# A nanobody against a Rokubacteria cold-shock protein

The site on this cold-shock protein, from an unclassified Candidatus Rokubacteria organism, posed a problem of mixed chemistry. Its strands exposed aromatic and aliphatic side chains next to acidic and basic ones, with a proline and glycine loop nearby, so a binder had to cover greasy surface without stranding charges. All structures and binding outcomes here were computed, and none was tested at the bench.

Target: MDGQIKFYDESTAWGIILGDDGGLYVVRGTLRSGPPLQVGDRVVFEPRAAPGGPRAAGVQRVASAEVPPKTKE

Starting nanobody: QVQLQESGGGLVQAGGSLRLSCAASGSLSSDSMMGWYRQAPGKQRELVAAILSSGSTYYANSVKGRFTISRDNAANTVYLQMNSLKPEDTAVYYCNVIIYISEDDDEAYWGQGTQVTVSS

Predicted structure:
């Protein structure tokens, strides 16, 4: 599933992804390489149900600089 | 083992305010997240607000500017101040605690839920 980082706290490695389905998914951890996840990053992930609520597994940043995101102010 | 006890729910008119509390019994690690979810009838449980061990806070867009999460570490208690309440905020509100074990593994604890009803 594709989505966008809506929140990421580097000190706890905790973040929120808005999936393209409109759902919110928790991400835990850091990427293996490159800069930390940032708000606005496009990502691909596997949605999972978890005891703490919906989770994003296998999160990877998508190089989408050539595809402008549709932002809602 | 962590046990959570929620309080502060109830019936309130639109535009009103409520303050939810959730007291944790037991030991919380320094690497814990506390949060509030809600579930309306026939809908999925949704994340409303979270407060991280860093003190950073997250709010769902539907509640930004109206709800405030805070944490009293001495009391092991998390609060949700809910202002300018709307009928759409009507739901059972669940406190949770997530203890980070590893990148792939968490322990999660949930409260019993407290009903918030906002009449128009």
């Amino acid at each position: 599933m594709d989505g966008q980082i809506k929140f990421y706290d580097e000190s706890t490695a905790w973040g929120i992804i808005l999936g393209d389905d409109g759902g919110l998914y928790v991400v835990r951890g850091t990427l293996r390489s490159g800069p930390p996840l940032q708000v606005g990053d496009r990502v691909v992930f596997e949605p999972r149900a978890a005891p703490g609520g919906p989770r994003a597994a296998g999160v990877q940043r998508v190089a989408s600089a050539e595809v402008p995101p549709k932002t809602k102010e | 083992q962590v046990q959570l006890q929620e309080s502060g729910g109830g019936l309130v008119q639109a535009g009103g305010s409520l303050r939810l509390s959730c007291a944790a019994s037991g030991s919380l690690s320094s690497d814990s997240m506390m949060g509030w979810y809600r579930q309306a009838p026939g809908k999925q449980r949704e994340l409303v607000a979270a407060i991280l061990s860093s003190g950073s806070t997250y709010y769902a867009n539907s509640v930004k500017g109206r709800f405030t999460i805070s944490r009293d570490n001495a009391a092991n208690t998390v609060y949700l101040q809910m202002n300018s309440l709307k009928p759409e905020d009507t739901a059972v509100y669940y406190c949770n605690v997530i203890i980070y074990i590893s990148e792939d593994d968490d322990e999660a604890y949930w409260g019993q839920g407290t009903q918030v009803t906002v009449s128009s």

Numbering runs sequentially along each chain and follows no antibody scheme. Every mutation was in the nanobody, and each variant was built on and compared with the reference, the best design up to that point.

## CDR2, CDR3 and the exposed strands

The first variant combined Y58F and D106E. In CDR2, Tyr58 had rested on target Phe7 and Ile16, while Asp106 in CDR3 had formed a salt bridge with target Arg55. Predicted affinity increased, and this became the reference. Phe58 also reached target Leu24, and Glu106 kept the bridge. A ring without a hydroxyl may have suited the greasy patch, or the longer acid may have met the arginine more easily.

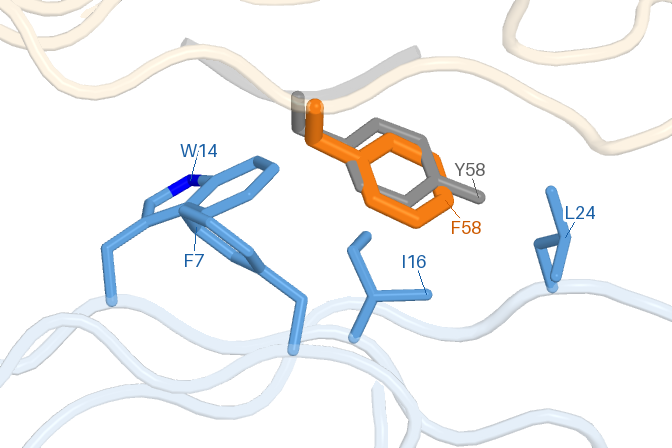
Y58F beside target Phe7, Trp14, Ile16 and Leu24, with the old side chain gray, the new one orange and target residues blue. Here and below, any dashes link polar atoms that lie close in one sampled model; the description keeps to bonds found in a majority of the models.

F58L changed that ring, and N96Y replaced a CDR3 residue that grazed target Gly52. Computed binding went down sharply. The complex could not be modelled reliably, so a smaller side chain at 58 and crowding at 96 both remained possible causes.

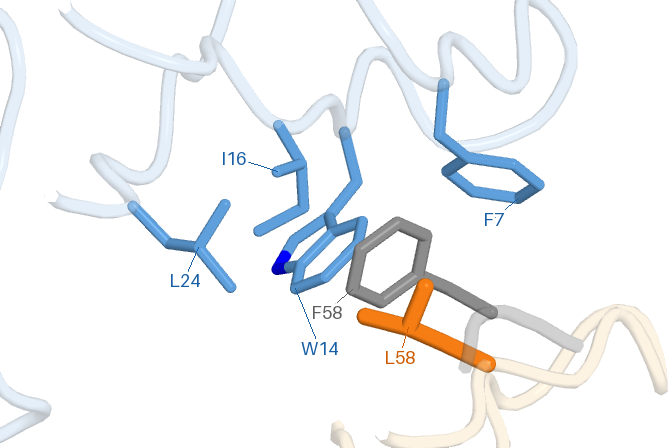
F58L with target Phe7, Trp14, Ile16 and Leu24.

L52E, S54R and A108S came together. Leu52 had lain against target Phe7, Asp9 and Trp14, Ser54 had hydrogen-bonded to Asp9, and Ala108 had touched target Pro51. The variant was predicted to bind much more weakly and had no dependable placement. An acid between aromatic rings and beside Asp9 was a plausible liability.

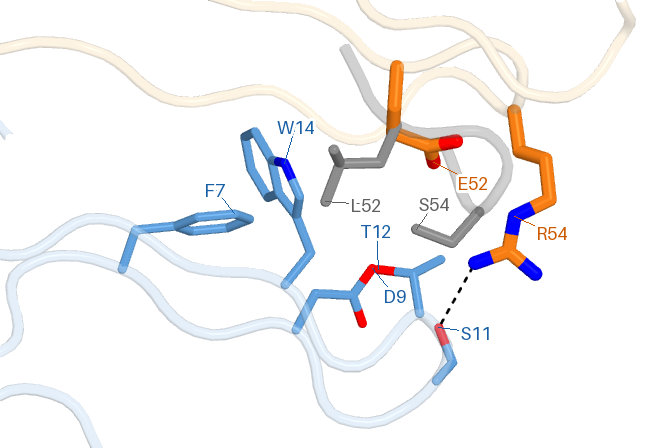
L52E and S54R near target Phe7, Asp9, Ser11, Thr12 and Trp14.

L52S and F58V altered both CDR2 residues covering target Phe7, while I98N replaced a CDR3 side chain at the edge of target Gly52. This combination underperformed badly in silico, leaving its position on the target uncertain. It probably gave up too much nonpolar surface.

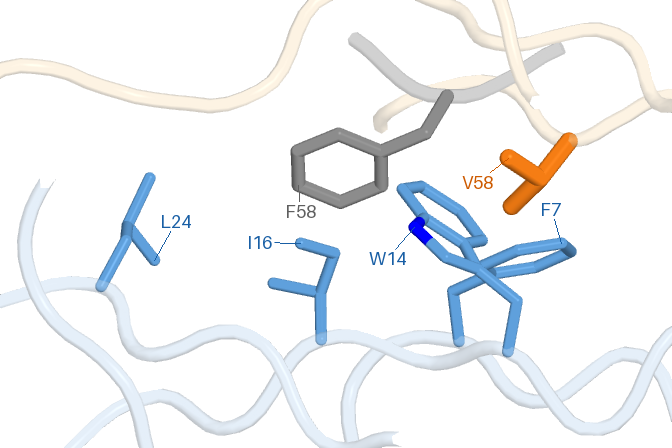
F58V with target Phe7, Trp14, Ile16 and Leu24.

I98Y, on its own, changed the same isoleucine near target Gly52. The result was expected to be a weaker binder. Tyr98 contacted target Trp14, Val26 and Gly52 and hydrogen-bonded to the Gly52 and Gly53 backbone. However, binder Tyr37 lost its bond to Gly52, and binder Ala50 and Ala108 lost their contacts, suggesting that the ring displaced its neighbours.

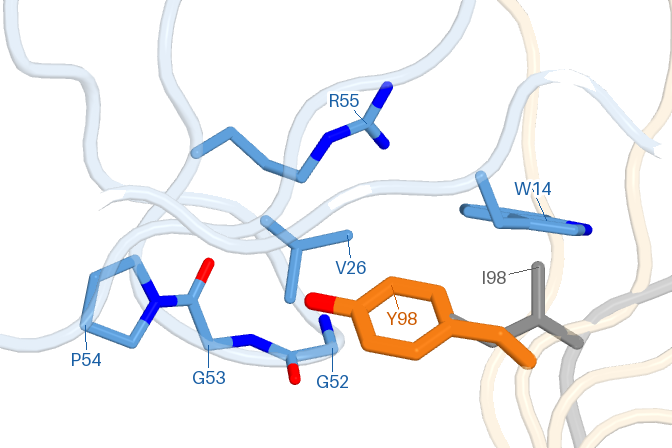
I98Y among target Trp14, Val26, Gly52, Gly53 and Arg55.

The next variant carried S53P, F58T and E106D. Ser53 had skimmed target Thr12, Phe58 had covered the greasy patch, and Glu106 had paired with target Arg55. Predicted affinity decreased steeply, and no trustworthy complex emerged. Asp106 had bridged to Arg55 in the starting design, which pointed suspicion toward the lost ring or a proline constraining CDR2.

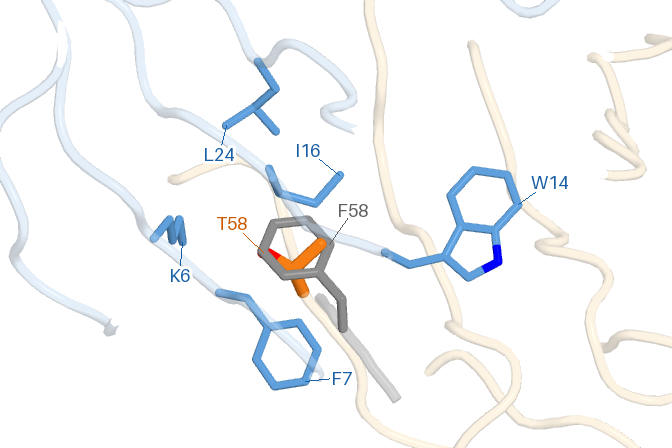
F58T with target Lys6, Phe7, Trp14, Ile16 and Leu24.

L52T was a single change to the leucine against target Phe7, Asp9 and Trp14. It outperformed the reference in silico and replaced it. Thr52 kept those contacts, touched target Thr12 and hydrogen-bonded to Asp9. Its methyl and hydroxyl apparently suited this boundary between rings and an acid. Elsewhere, binder Asp31, Met33 and Leu47 gained contacts with target Arg28, Val26 and Leu24, respectively.

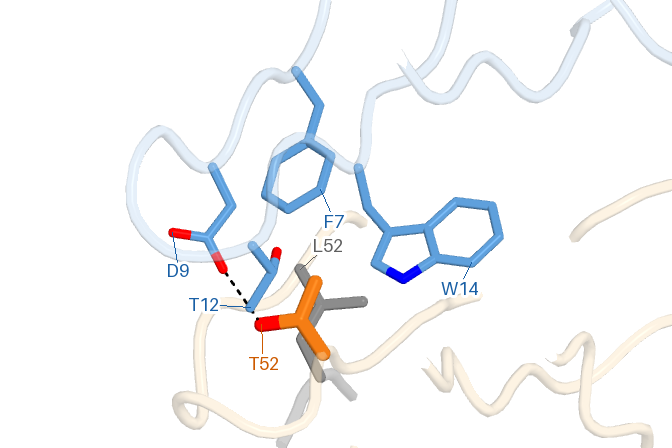
L52T with target Phe7, Asp9, Thr12 and Trp14.

M33D, F58W and I98G followed. Met33 in CDR1 and Ile98 had both touched target Trp14 and Val26, and Phe58 had sat on its patch. Computed binding went down by a wide margin. Trp58 kept the same partners and Asp33 bridged to target Arg28, but Gly98 made no lasting contact and binder Leu47 left target Ile16 and Leu24. The new ion pair seemingly could not repay the lost packing.

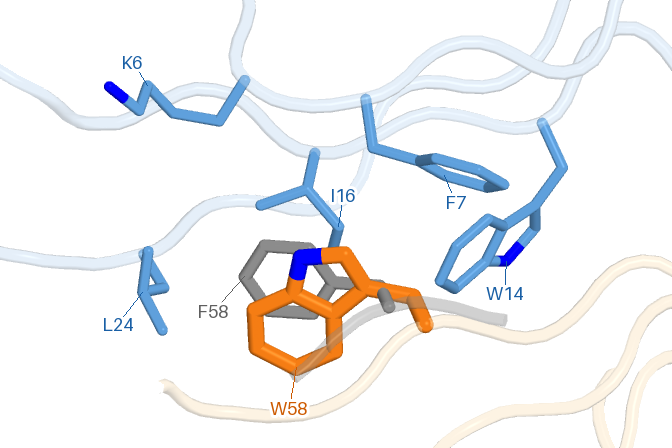
F58W with target Lys6, Phe7, Trp14, Ile16 and Leu24.

## The charged residues around the rings

T52I, S56L and E106Q were made together. Thr52 and Ser56 had hydrogen-bonded to target Asp9, and Glu106 had engaged target Arg55 and the Gly52 backbone. The variant was expected to be a far weaker binder, with no credible arrangement of the complex. Removing the hydroxyls and the charge may have left both Asp9 and Arg55 poorly partnered.

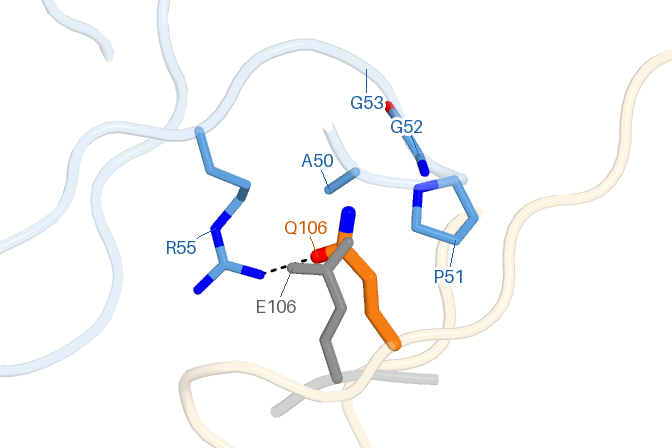
E106Q beside target Pro51, Gly52, Gly53 and Arg55.

S56R replaced the serine against target Phe7 and Asp9, and N96V an asparagine now bonded to the target Gly52 backbone. Predicted affinity decreased. Arg56 formed a salt bridge with Asp9 and a hydrogen bond to the target Tyr8 backbone, but Val96 made no persistent contact. Binder Met33 and Ile98 also lost some packing, and these losses perhaps outweighed the bridge.

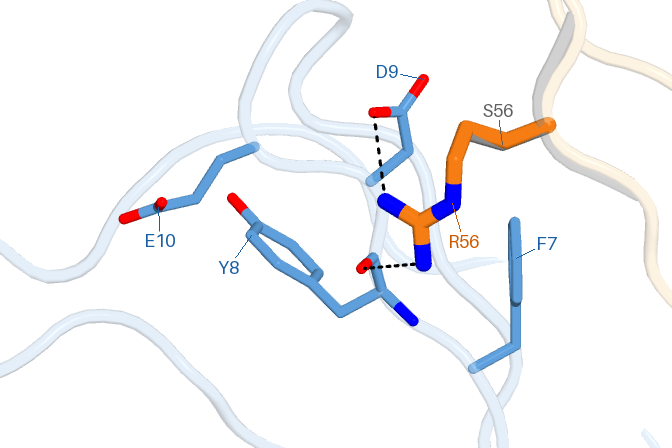
S56R with target Phe7, Tyr8, Asp9 and Glu10.

D31Y changed the CDR1 acid paired with target Arg28. This variant was predicted to bind more weakly. Tyr31 found no stable partner, and binder Met33, Thr52 and Ser56 each lost some packing, hinting at a disturbance beyond the mutated position.

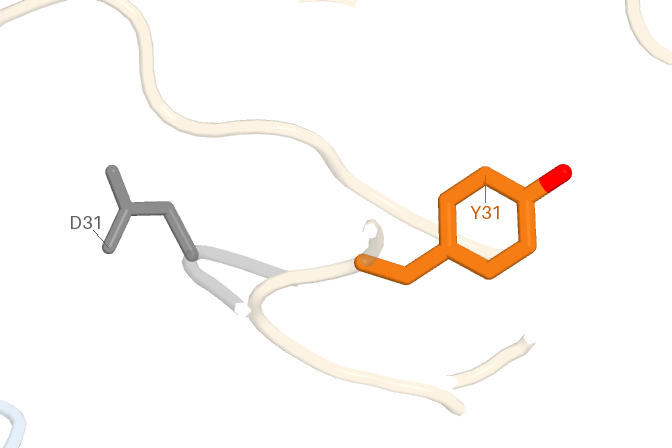
D31Y, with the old binder laid onto the new pose and no target residue close enough to draw.

D31N gave the same Arg28 partner an amide in place of its carboxylate. Computed binding stayed about level, and the reference was kept. Asn31 only brushed target Trp14 and Arg28. The salt bridge therefore looked dispensable, and its loss alone was unlikely to explain the tyrosine result.

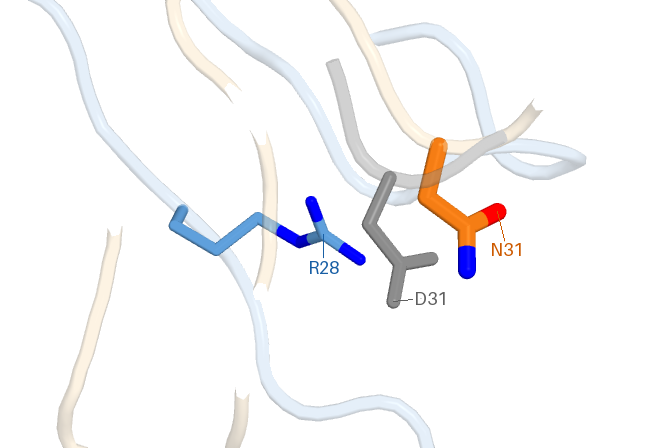
D31N near target Arg28.

## The CDRs across the site

D31E came with T57V and F58Q. Asp31 had bridged to target Arg28, Thr57 had lightly touched target Phe7, and Phe58 had covered Phe7, Ile16 and Leu24. The variant underperformed severely in silico and could not be placed with any certainty. A polar amide on the greasy patch was a likely contributor.

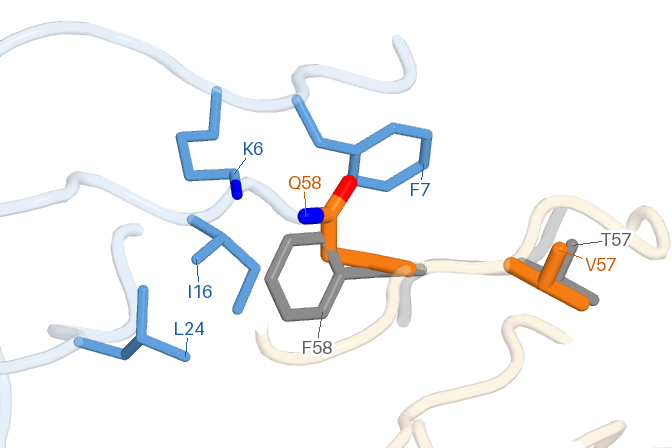
F58Q and T57V with target Lys6, Phe7, Ile16 and Leu24.

F58Y restored the original residue on that patch, and A108F replaced the alanine against target Pro51. Computed binding went down. Tyr58 kept all of phenylalanine's partners, Leu24 included. Phe108 reached target Pro51 and Gly52, but binder Asn96, Ile98 and Glu106 lost hold of Gly52. The ring may have crowded that loop, although the returning hydroxyl could also have contributed.

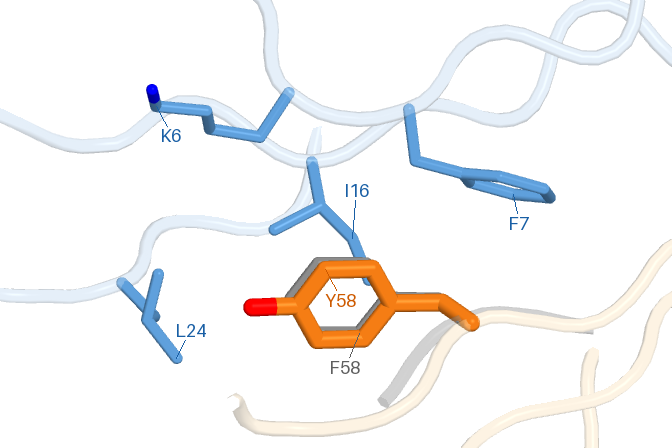
F58Y with target Lys6, Phe7, Ile16 and Leu24.

T52I, I98E and Y100F altered three residues touching target Trp14. Thr52 had also bonded to target Asp9, and Tyr100 in CDR3 had leaned on target Arg28. A weaker binder was expected from this set. Ile52 kept the packing without the hydrogen bond, Glu98 bridged to target Arg55 but left Val26, and Phe100 retained only Arg28. The lost Asp9 bond was one possible cost among several.

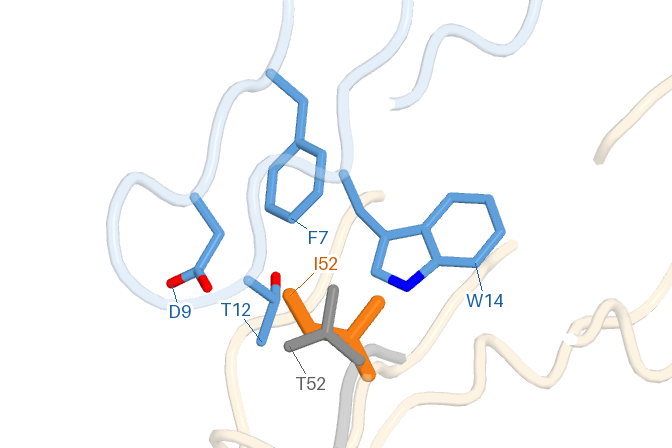
T52I with target Phe7, Asp9, Thr12 and Trp14.

D31I, M33V and S56H changed residues facing target Arg28, the Trp14 and Val26 pair, and the Phe7 and Asp9 pair, respectively. Predicted affinity decreased. His56 preserved the serine's contacts, whereas Ile31 had no consistent partner and Val33 fell short of Val26. The CDR1 mutations thus seemed the likelier cause.

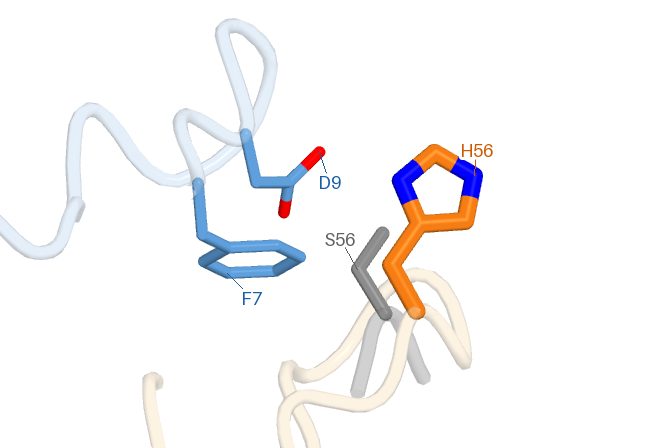
S56H with target Phe7 and Asp9.

D31N returned alongside S32W and I101K. Asp31 had paired with target Arg28, Ser32 had grazed target Trp14, and Ile101 in CDR3 had made no sustained contact. This variant was predicted to bind much more tightly and became the reference. Asn31 now rested against target Thr12 and hydrogen-bonded to its backbone and to Trp14. Trp32 still only skimmed Trp14, and Lys101 had no regular partner. Since D31N alone had been neutral, the other mutations may have repositioned CDR1, but the contacts did not fully explain the gain.

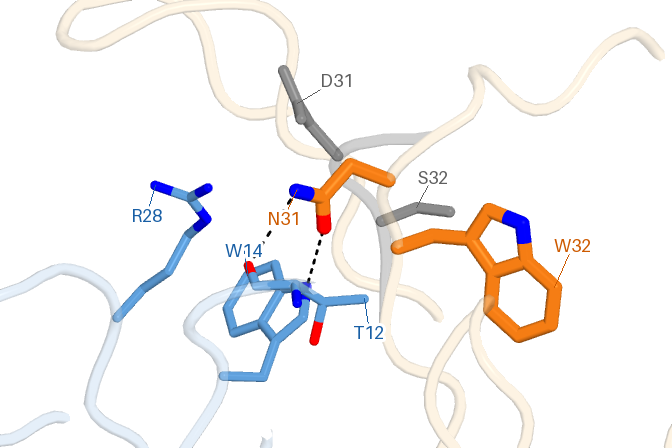
D31N and S32W with target Thr12, Trp14 and Arg28.

E106Q, this time alone, changed the glutamate bridging to target Arg55. The variant underperformed the new reference in silico. Gln106 still hydrogen-bonded to Arg55, so the charge itself appeared to matter.

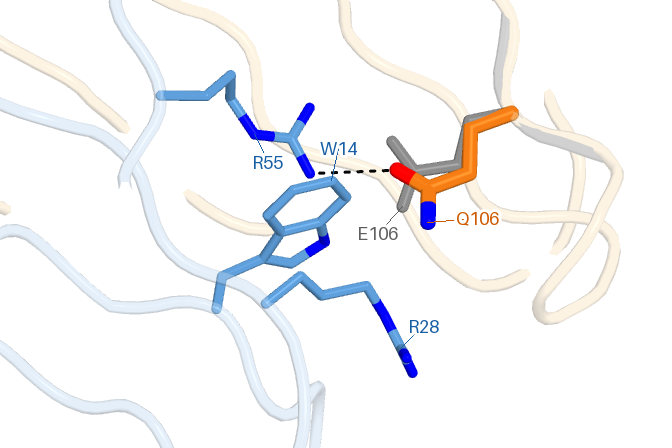
E106Q with target Trp14, Arg28 and Arg55.

F58L and E106K replaced the ring on target Phe7, Ile16 and Leu24 and the acid at target Arg55. Computed binding went down drastically, and the model of the complex was unreliable. Lysine would be expected to repel Arg55, and leucine probably covered the patch less well.

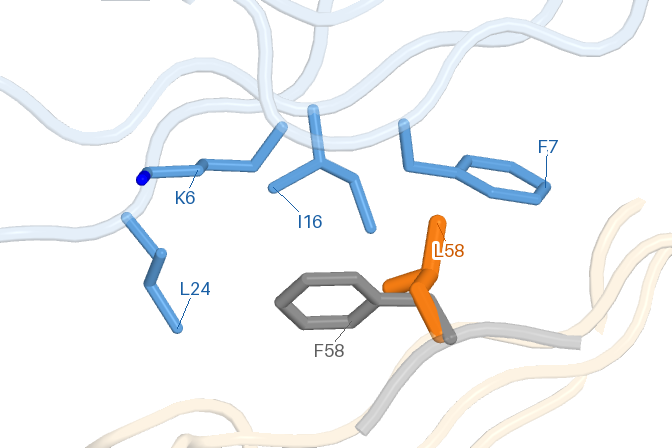
F58L with target Lys6, Phe7, Ile16 and Leu24, the variant laid onto the earlier design's pose.

## The interface as a whole

The best design carried D31N, S32W, L52T, Y58F, I101K and D106E. It was predicted to bind far more tightly than the starting nanobody, with a confidently modelled interface.

Final nanobody: QVQLQESGGGLVQAGGSLRLSCAASGSLSSNWMMGWYRQAPGKQRELVAAITSSGSTFYANSVKGRFTISRDNAANTVYLQMNSLKPEDTAVYYCNVIIYKSEDDEEAYWGQGTQVTVSS

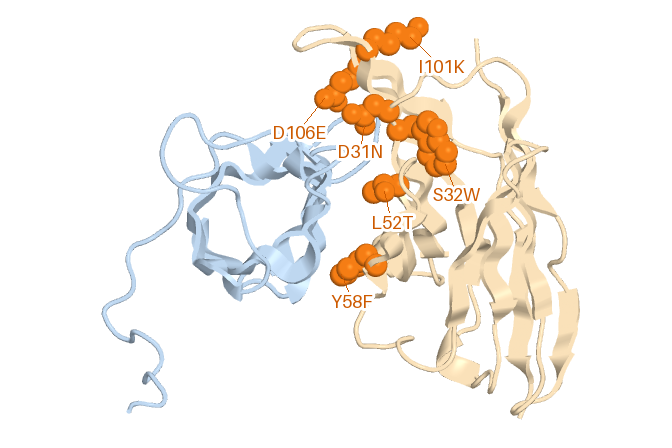
The final complex, with the target pale blue, the binder pale orange and side chains that differ from the start as orange spheres.

The predictions favored an aromatic ring at binder position 58, phenylalanine in the best design, covering target Phe7, Ile16 and Leu24 with help from Leu47. Every variant without a ring there fared far worse, though each carried other mutations. Around target Asp9 they favored small hydroxyl-bearing residues, particularly Thr52, supported by Ser54 and Ser56. Binder Met33 and Ile98 supplied nonpolar cover for target Trp14, and position 106 called for an acid facing target Arg55. Asn31 was favored in combination with Trp32 and Lys101.

Along the target's Pro51 and Gly52 loop, the predictions favored keeping binder Asn96, Ala108 and framework Trp110. They argued against adding bulky rings at 96, 98 or 108, removing or reversing the charge at 106, and trading nonpolar packing for new salt bridges.